# Reshaping a nanobody's interface with an RNA pseudouridylate synthase

The starting design is a 125-residue nanobody modelled against a bacterial RNA pseudouridylate synthase.

Target sequence: MAYDKAYKVLAKQEGISNSKAKELIDKGLVRAQGKKVLIARGEIDINTKFSVKDVADVKVIFQDNDILAVNKPAFLTSDEIAKKYPKAIMLNRLDKETSGVMLFAKNEEFQKKAIKEFKSNNVYKEYVAIVDGKVIDEIEIDKPILTTKDRGQAKSKVDKKGKPAKTTVYPMFVEGNKSKVRVVIDTGRTHQIRVHLNYIGLPIIGDTIYGKPVANINRVLLHSKRTKIFDYDFEAVEPREFKVYDFN

Starting nanobody: EVQLVESGGGLVEAGGSLRLSCVASGLTSNIRVMAWFRQVPGQEREFVSHIRRRDGYTYYADSVKGRFTISRDNAKNAMYLQMNELKPDDTAVYYCAAKEYLKRKAKGGDVKKFWGQGTQVTVSS

Computed backbone of the complex, before any changes:
């Protein structure tokens, strides 16, 4: 056979998963012979040579002698971000599909202080999300979350046997039957915001696990917008995908 | 009824500053957000910034963040927009808006907007 699907040929060339290769093609980051590869499932010569643009540059929000704050893009895992900063110590995690503020300690003394602030609920954590539904009032979701593994993947649900979790939703914009909302959490359970929003009938747009998938939206529209710890106040610029709807 | 009156527009050189004011009357408790929009002739009205009346939470369009500051004085039913480092691209008619949040059982809610008359801001190069 001289032909195969483009994403499979790319995966072999780059030594990456088929899923990752398809993602790169879908995002327009892959070229062959100077032309963009447009269709991941398209047939292509098995000897095709690809060039692949870096997935995304990670923007530094702030750093000093103690802390590094970055704006994580949605398509890198927290561990992949950590590999870019090998001398820094990760303080928090975001889901792979979640973008926004991610913090690192630049020394062990600061790490110990920062971990204490996270454990003591002294860290302000604010997200923005786009949901399917009209959000007119403030909503507090105080429901336990149970996380289990299914074939090595974490899955969460609201369950009284779960761990305490509290999510507060504030209206920001409403347009048609969609809302952009501010979300404040004081716990960080696995998939907490995604699970809680779905539980109350406000599924996040682009969330194929807990929310509402939409054909041209390839990520969960959830972004860690603002994090305050000690005297620091970090804010991550919202990704372009958040402009998919005109909110007024 | 709800009335909004803008003031403070004018002509300013690039790099300069202006402060817009919006004085409101007839506000109800369901008017929870005050906002600034702007419009260039031939284009759609563009969101600039808003402020939540209850706690002063602010949000800005990316194009103005860091240069513009929204504030309010609830005692005077007034809202302000401090515009610094003005650019020719900021030239527009600026509108004050008030957003009324209404609960409707059949639809889960609705948001109604009230508009001021607008004030012209012109930034010369």
């Amino acid at each position: 056979m001289a032909y195969d699907k483009a994403y499979k040929v790319l995966a072999k060339q780059e030594g990456i998963s088929n899923s990752k290769a398809k993602e790169l093609i879908d995002k327009g980051l892959v070229r062959a012979q100077g032309k963009k590869v447009l269709i991941a499932r398209g047939e292509i010569d098995i000897n095709t040579k690809f060039s692949v643009k870096d997935v995304a540059d990670v923007k530094v929000i702030f750093q000093d002698n103690d802390i590094l704050a970055v704006n994580k893009p949605a398509f890198l895992t927290s561990d992949e971000i950590a590999k870019k900063y090998p001398k820094a110590i990760m303080l928090n995690r975001l889901d792979k599909e979640t973008s926004g503020v991610m913090l690192f300690a630049k020394n062990e003394e600061f790490q110990k202080k920062a971990i204490k602030e996270f454990k003591s609920n002294n860290v302000y954590k604010e997200y923005v999300a786009i949901v399917d539904g009209k959000v007119i009032d403030e909503i507090e979701i105080d429901k336990p979350i149970l996380t289990t593994k299914d074939r090595g993947q974490a899955k969460s649900k609201v369950d009284k046997k779960g761990k305490p979790a509290k999510t507060t939703v504030y209206p920001m914009f409403v347009e048609g039957n969609k809302s952009k909302v501010r979300v404040v959490i004081d716990t960080g359970r696995t998939h907490q915001i995604r699970v809680h929003l779905n539980y109350i009938g406000l599924p996040i747009i682009g969330d194929t696990i807990y929310g509402k998938p939409v054909a041209n939206i390839n990520r969960v529209l959830l972004h860690s917008k603002r994090t305050k710890i000690f005297d620091y106040d970090f804010e991550a610029v919202e990704p372009r995908e958040f402009k998919v709807y005109d909110f007024n | 009824e709800v009335q909004l009156v803008e003031s403070g527009g004018g002509l300013v050189e690039a790099g300069g500053s202006l402060r817009l004011s919006c004085v409101a009357s007839g506000l109800t408790s369901n008017i929870r957000v005050m906002a600034w929009f702007r419009q260039v002739p031939g284009q759609e009205r563009e969101f600039v910034s808003h402020i939540r009346r209850r706690d002063g939470y602010t949000y800005y369009a990316d194009s103005v963040k860091g240069r513009f500051t929204i504030s309010r004085d609830n005692a005077k039913n007034a809202m302000y927009l401090q515009m610094n480092e003005l650019k020719p691209d900021d030239t527009a008619v600026y509108y004050c808006a008030a957003k009324e949040y209404l609960k409707r059982k059949a639809k889960g809610g609705d948001v109604k907007k009230f508009w001021g008359q607008g004030t012209q801001v012109t930034v010369s190069s």

Numbering is sequential along each chain, with no antibody scheme, so residues named here up to 125 are the nanobody's and higher ones are the target's. All structures and outcomes come from computation, and none has been measured in an assay.

The nanobody lies across the target strand running from Y170 to V174, touching it with framework residue F47, CDR2 residues H50, R52 and Y59, and CDR3 residues Y101 and V111. CDR1 and CDR2 present R32, R52 and R54 to a target loop bearing the acidic D137 and E138. Further out, the framework forms salt bridges with the target's E235 and K243.

Each step is compared with the reference, meaning the best design so far.

## CDR2 and CDR3 at the edges of the site

The first step is Y57G, and its predicted binding is judged far worse than the reference's. In CDR2, Y57 hydrogen bonds to the target's E126 and rests against both E126 and R182. Glycine offers neither ring nor hydroxyl and makes the backbone more flexible, any of which may explain why the variant has no reliable docked position. Y57 stays.

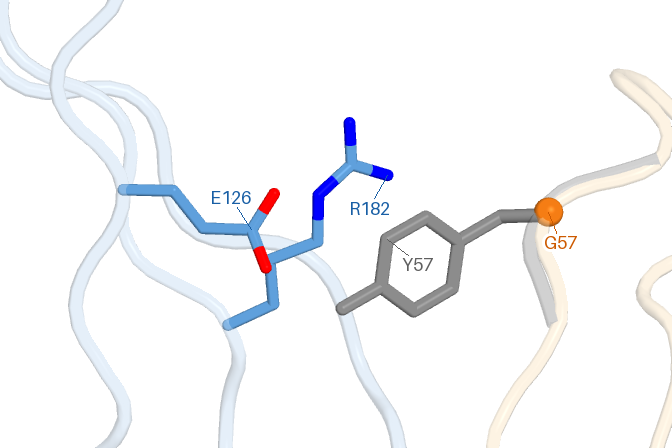
Y57G is overlaid on the earlier design's pose near E126 and R182, with the old side chain in gray, the new in orange and target residues in blue. Here and below, any dashes link polar atoms that lie close in one sampled model; only those that persist from model to model count as bonds in the text.

Combining R52P, D55S and K107Y brings a large predicted loss of affinity. In the reference, R52 pairs with the target's E138 and leans on Y170, while D55 only grazes R182 and K107, in CDR3, only grazes K134. The variant cannot be placed with confidence. Proline could distort CDR2 as well as removing a salt bridge, but the three effects cannot be separated, and none of the mutations is kept.

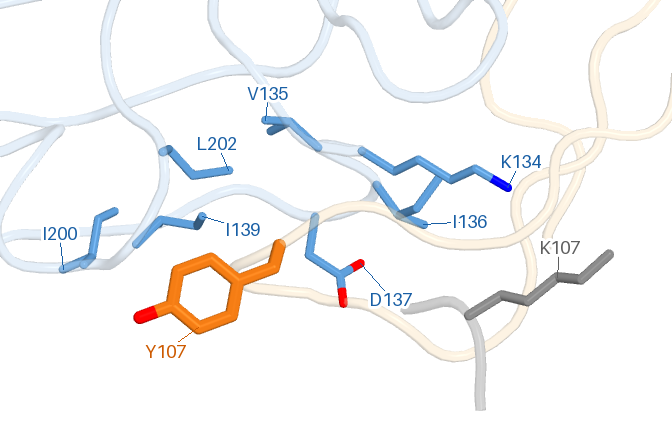
K107Y is overlaid on the earlier design's pose near the target's K134 to D137, I139, I200 and L202.

With G109A and D110N in CDR3, modelled binding worsens. G109 only brushes the target's K134 and I136, whereas alanine sits against both and makes a backbone hydrogen bond to K134. Position 110 skims I136 before and after. The contacts do not explain the decline, though lost glycine flexibility or lost negative charge could contribute. The reference is unchanged.

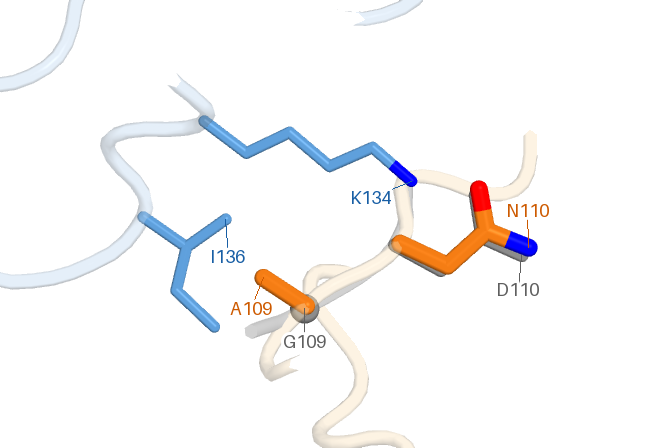
G109A and D110N are shown with the target's K134 and I136.

For the R54W variant, binding is expected to deteriorate sharply. R54 in CDR2 forms a salt bridge with the target's E138, and with tryptophan in its place no dependable pose emerges. The lost charge may matter, or the bulky indole may fit poorly here. Arginine is retained.

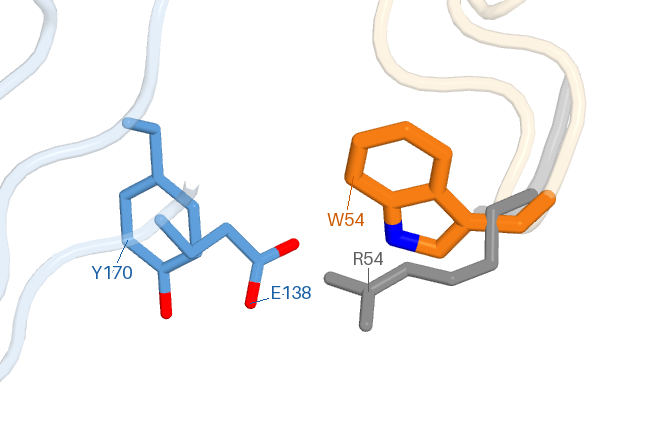
R54W is overlaid on the earlier design's pose beside the target's E138 and Y170.

## The I136 to E138 loop and neighbouring P171

The variant with R32K and R52Y is judged better than the reference in predicted binding. Lysine at 32 does what arginine did, hydrogen bonding to the backbone of the target's I136 and pairing with D137. At 52, tyrosine replaces the salt bridge to E138 with a hydrogen bond and lies against E138 and P171.

This also removes a positive charge from beside the target's R182, which now forms a salt bridge with the nanobody's D55. Meanwhile Y101 gains a hydrogen bond to the backbone of the target's M172. Relief of repulsion is a plausible contributor, although neither mutation is tested alone. Both enter the reference.

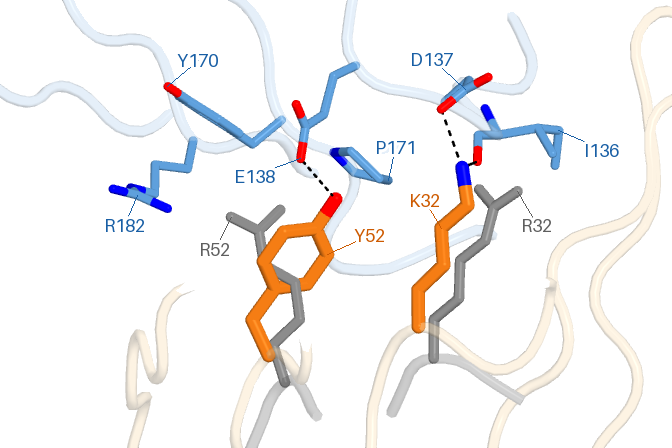
R52Y and R32K are shown with the target's I136, D137, E138, Y170, P171 and R182.

Y101F yields a predicted gain in affinity. This CDR3 ring still nestles against the target's I136 and P171, but the hydrogen bond to M172 goes with the hydroxyl. A polar group must shed water to enter a largely nonpolar site, and that bond may not have repaid the cost. F101 is carried forward.

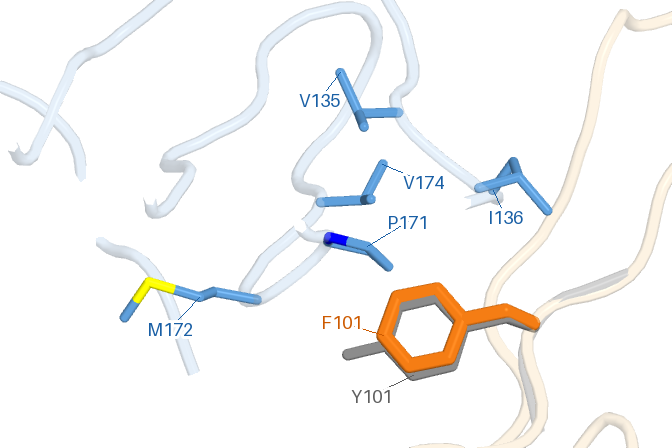
Y101F is shown among the target's V135, I136, P171, M172 and V174.

When the same position changes through F101I, computed binding worsens greatly. Isoleucine keeps contact with the target's I136 but touches D137 in place of P171. The nanobody's K32 loses its salt bridge to D137, and Y52 leaves E138 and bonds to the P171 backbone. New contacts elsewhere, including a salt bridge from D110 to the target's K134, do not compensate. Being hydrophobic seems insufficient here: a flat ring probably spans I136 and P171 as a short, branched chain cannot. F101 remains.

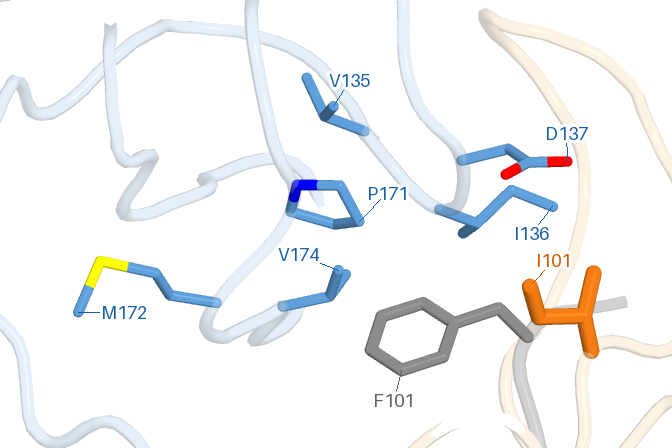
F101I is shown with the target's V135, I136, D137, P171, M172 and V174.

For the variant carrying Y52N and R54Y, predicted binding stays about the same. Both original CDR2 residues engage the target's E138, and Y52 also lies against Y170 and P171, yet neither replacement holds a lasting contact. The contacts leave this tolerance unexplained. It does suggest that the R54 salt bridge is dispensable in some settings, so lost charge may not be the whole story of R54W. The reference keeps Y52 and R54.

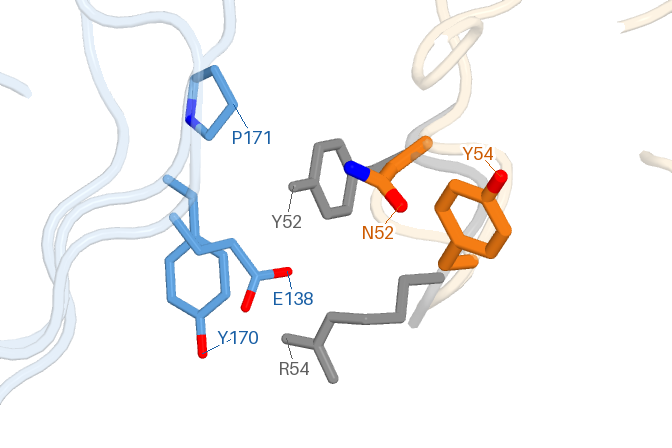
Y52N and R54Y are shown with the target's E138, Y170 and P171.

## The M172 and F173 patch

Next come H50L, R104S and K107R, whose predicted binding is judged far worse. H50 in CDR2 covers the target's M172 and F173, while leucine reaches only F173. In CDR3, position 104 makes no persistent contact in either form, and 107 loses its faint touch on the target's K134. The nanobody's F37 and K99 also release the target's terminal N248, as F37 and K113 settle against F247. Poorer coverage of M172 may contribute, but no single mutation can be blamed, and all three are dropped.

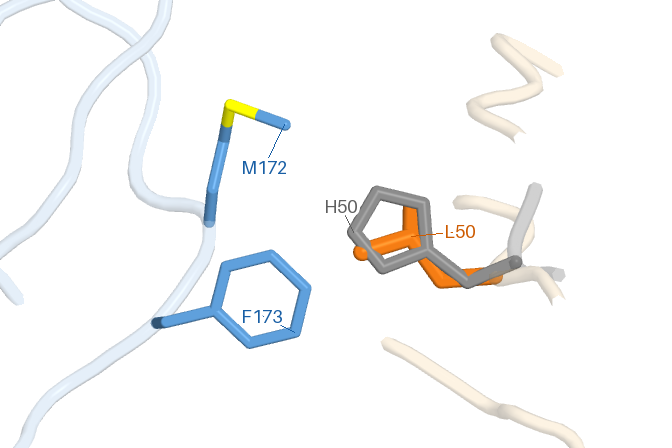
H50L is shown against the target's M172 and F173.

Y59F gives a predicted loss of affinity. The CDR2 ring stays on the target's M172 and F173, but it loses its contact with E238 and the hydrogen bonds to K180 and E238. This is the same chemical change as Y101F, in different surroundings. Here the hydroxyl has charged partners and probably earns its place, so Y59 is kept.

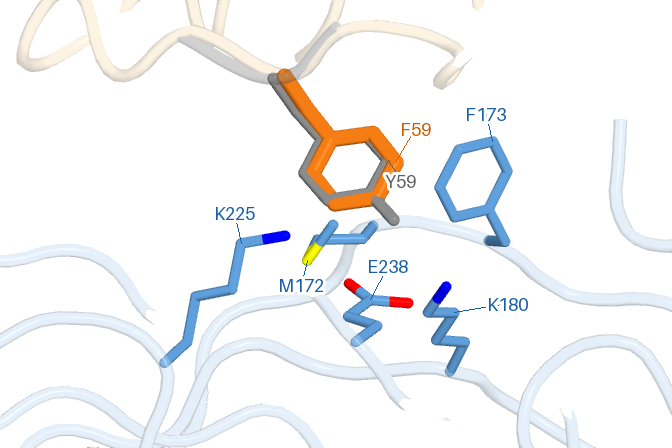
Y59F is shown with the target's M172, F173, K180, K225 and E238.

With H50F and R54E together, modelled binding worsens greatly. Phenylalanine at 50 still contacts the target's M172 and F173. Glutamate at 54 turns a salt bridge with E138 into a meeting of two negative charges, and the nanobody's Y52 slips off P171. Repulsion is the most visible explanation, although a cost from the larger ring at 50 cannot be excluded. Neither mutation is adopted.

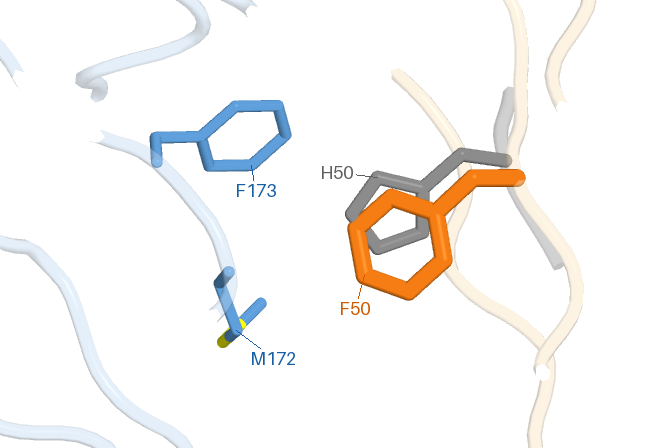
H50F is shown against the target's M172 and F173.

## CDR3 beside K134

For K107R alone, binding is expected to remain essentially unchanged. Lysine only grazes the target's K134, while the arginine variant makes a backbone hydrogen bond to it, evidently with little effect. This suggests that the earlier loss with H50L and R104S owed little to K107R itself. The reference stands.

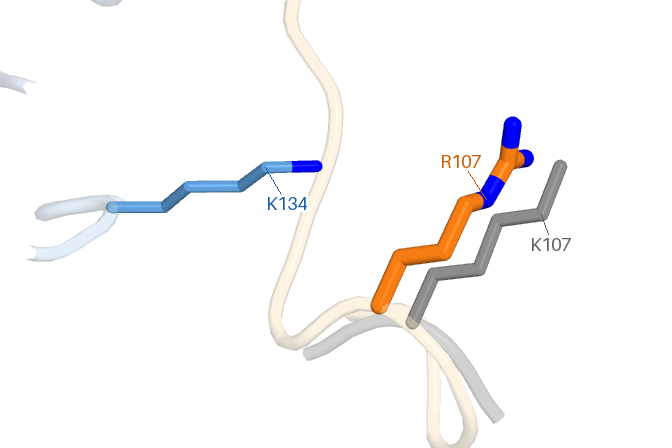
K107R is shown beside the target's K134.

The combination of K107R, D110E and K113S is judged better than the reference in predicted binding. R107 again makes the backbone hydrogen bond to the target's K134. E110 skims I136 just as aspartate did, and S113 gives up lysine's marginal contact with N248. Since K107R alone is neutral, the gain presumably needs one or both of its companions, but the contacts do not reveal why. All three join the reference.

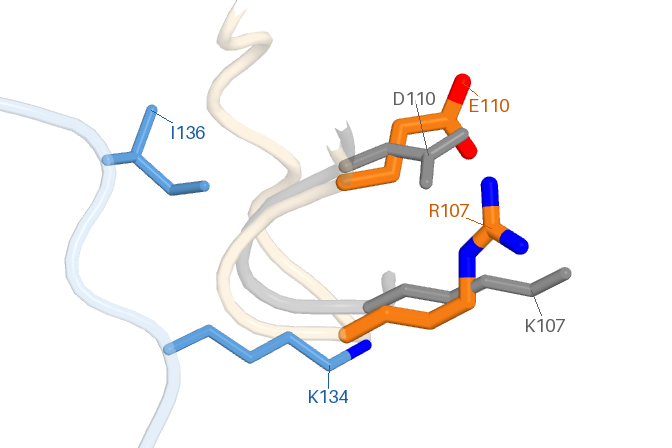
K107R and D110E are shown with the target's K134 and I136.

## CDR1 and CDR2 facing D137 and R182

K32A with F101Y produces a large predicted loss of affinity. Alanine cannot reach the target's I136 backbone or D137, both of which lysine held. Tyrosine at 101 keeps the ring contacts with I136 and P171, while the nanobody's Y52 comes away from E138 and Y170. Tyrosine has already proved less favorable at 101, so both mutations may contribute. Neither is kept.

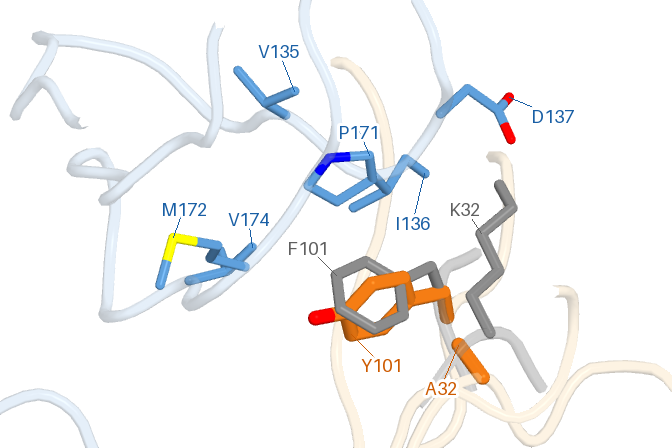
F101Y and K32A are shown with the target's V135, I136, D137, P171, M172 and V174.

With K32P on its own, computed binding worsens greatly. Proline likewise forfeits the hydrogen bond to the target's I136 and the salt bridge to D137. Again Y52 leaves E138 and Y170, this time bonding to the P171 backbone. Proline may also strain CDR1, but the pattern shared with alanine suggests that a long, positive side chain at 32 helps seat neighbouring CDR2. K32 stays.

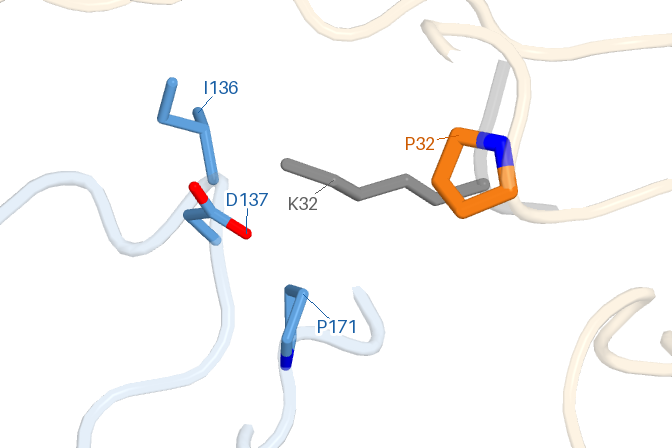
K32P is shown with the target's I136, D137 and P171.

For the D55N variant, binding is expected to deteriorate sharply. D55 in CDR2 forms a salt bridge with the target's R182, and the variant has no trustworthy pose. Asparagine is nearly the same size but neutral, which points to the negative charge as the important feature. D55 is retained.

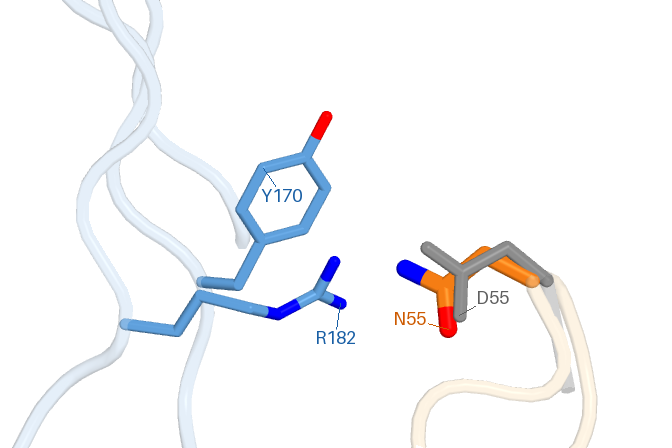
D55N is overlaid on the earlier design's pose near the target's Y170 and R182.

## The resulting interface

The best design overall carries R32K, R52Y, Y101F, K107R, D110E and K113S. Its interface is modelled with confidence, and its predicted binding is far better than the starting design's.

Final nanobody: EVQLVESGGGLVEAGGSLRLSCVASGLTSNIKVMAWFRQVPGQEREFVSHIYRRDGYTYYADSVKGRFTISRDNAKNAMYLQMNELKPDDTAVYYCAAKEFLKRKARGGEVKSFWGQGTQVTVSS

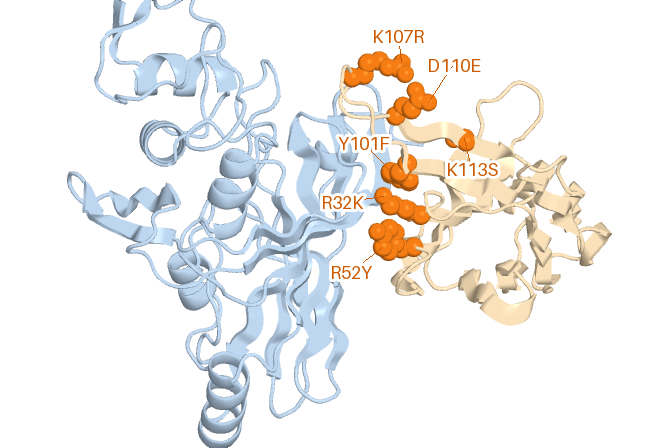
The whole final complex is shown with the target in pale blue, the nanobody in pale orange and side chains that differ from the start as orange spheres.

## What this target wants

The predictions favor aromatic rings along the target strand from Y170 to F173, with hydroxyls matched to their surroundings. Nanobody position 101 does best with phenylalanine against I136 and P171, while 59 prefers tyrosine, which reaches K180 and E238. Tyrosine at 57 appears important against E126 and R182. Histidine is the safest choice at 50, although its replacements appear only in combinations.

Around these rings, the predictions favor complementary charges: a long, positive side chain at 32 for the target's D137 and the I136 backbone, and aspartate at 55 for R182. A neutral residue seems to suit 52, with tyrosine in the best design, and arginine remains a sound choice at 54, though the pair N52 and Y54 does about as well. In CDR3, R107, E110 and S113 are favored as a set.

They disfavor glycine at 57, isoleucine at 101, proline at 32, tryptophan at 54 and asparagine at 55. On the weaker evidence of combined mutations, also avoid alanine at 32, proline at 52, an acid at 54 facing the target's E138, and G109A together with D110N.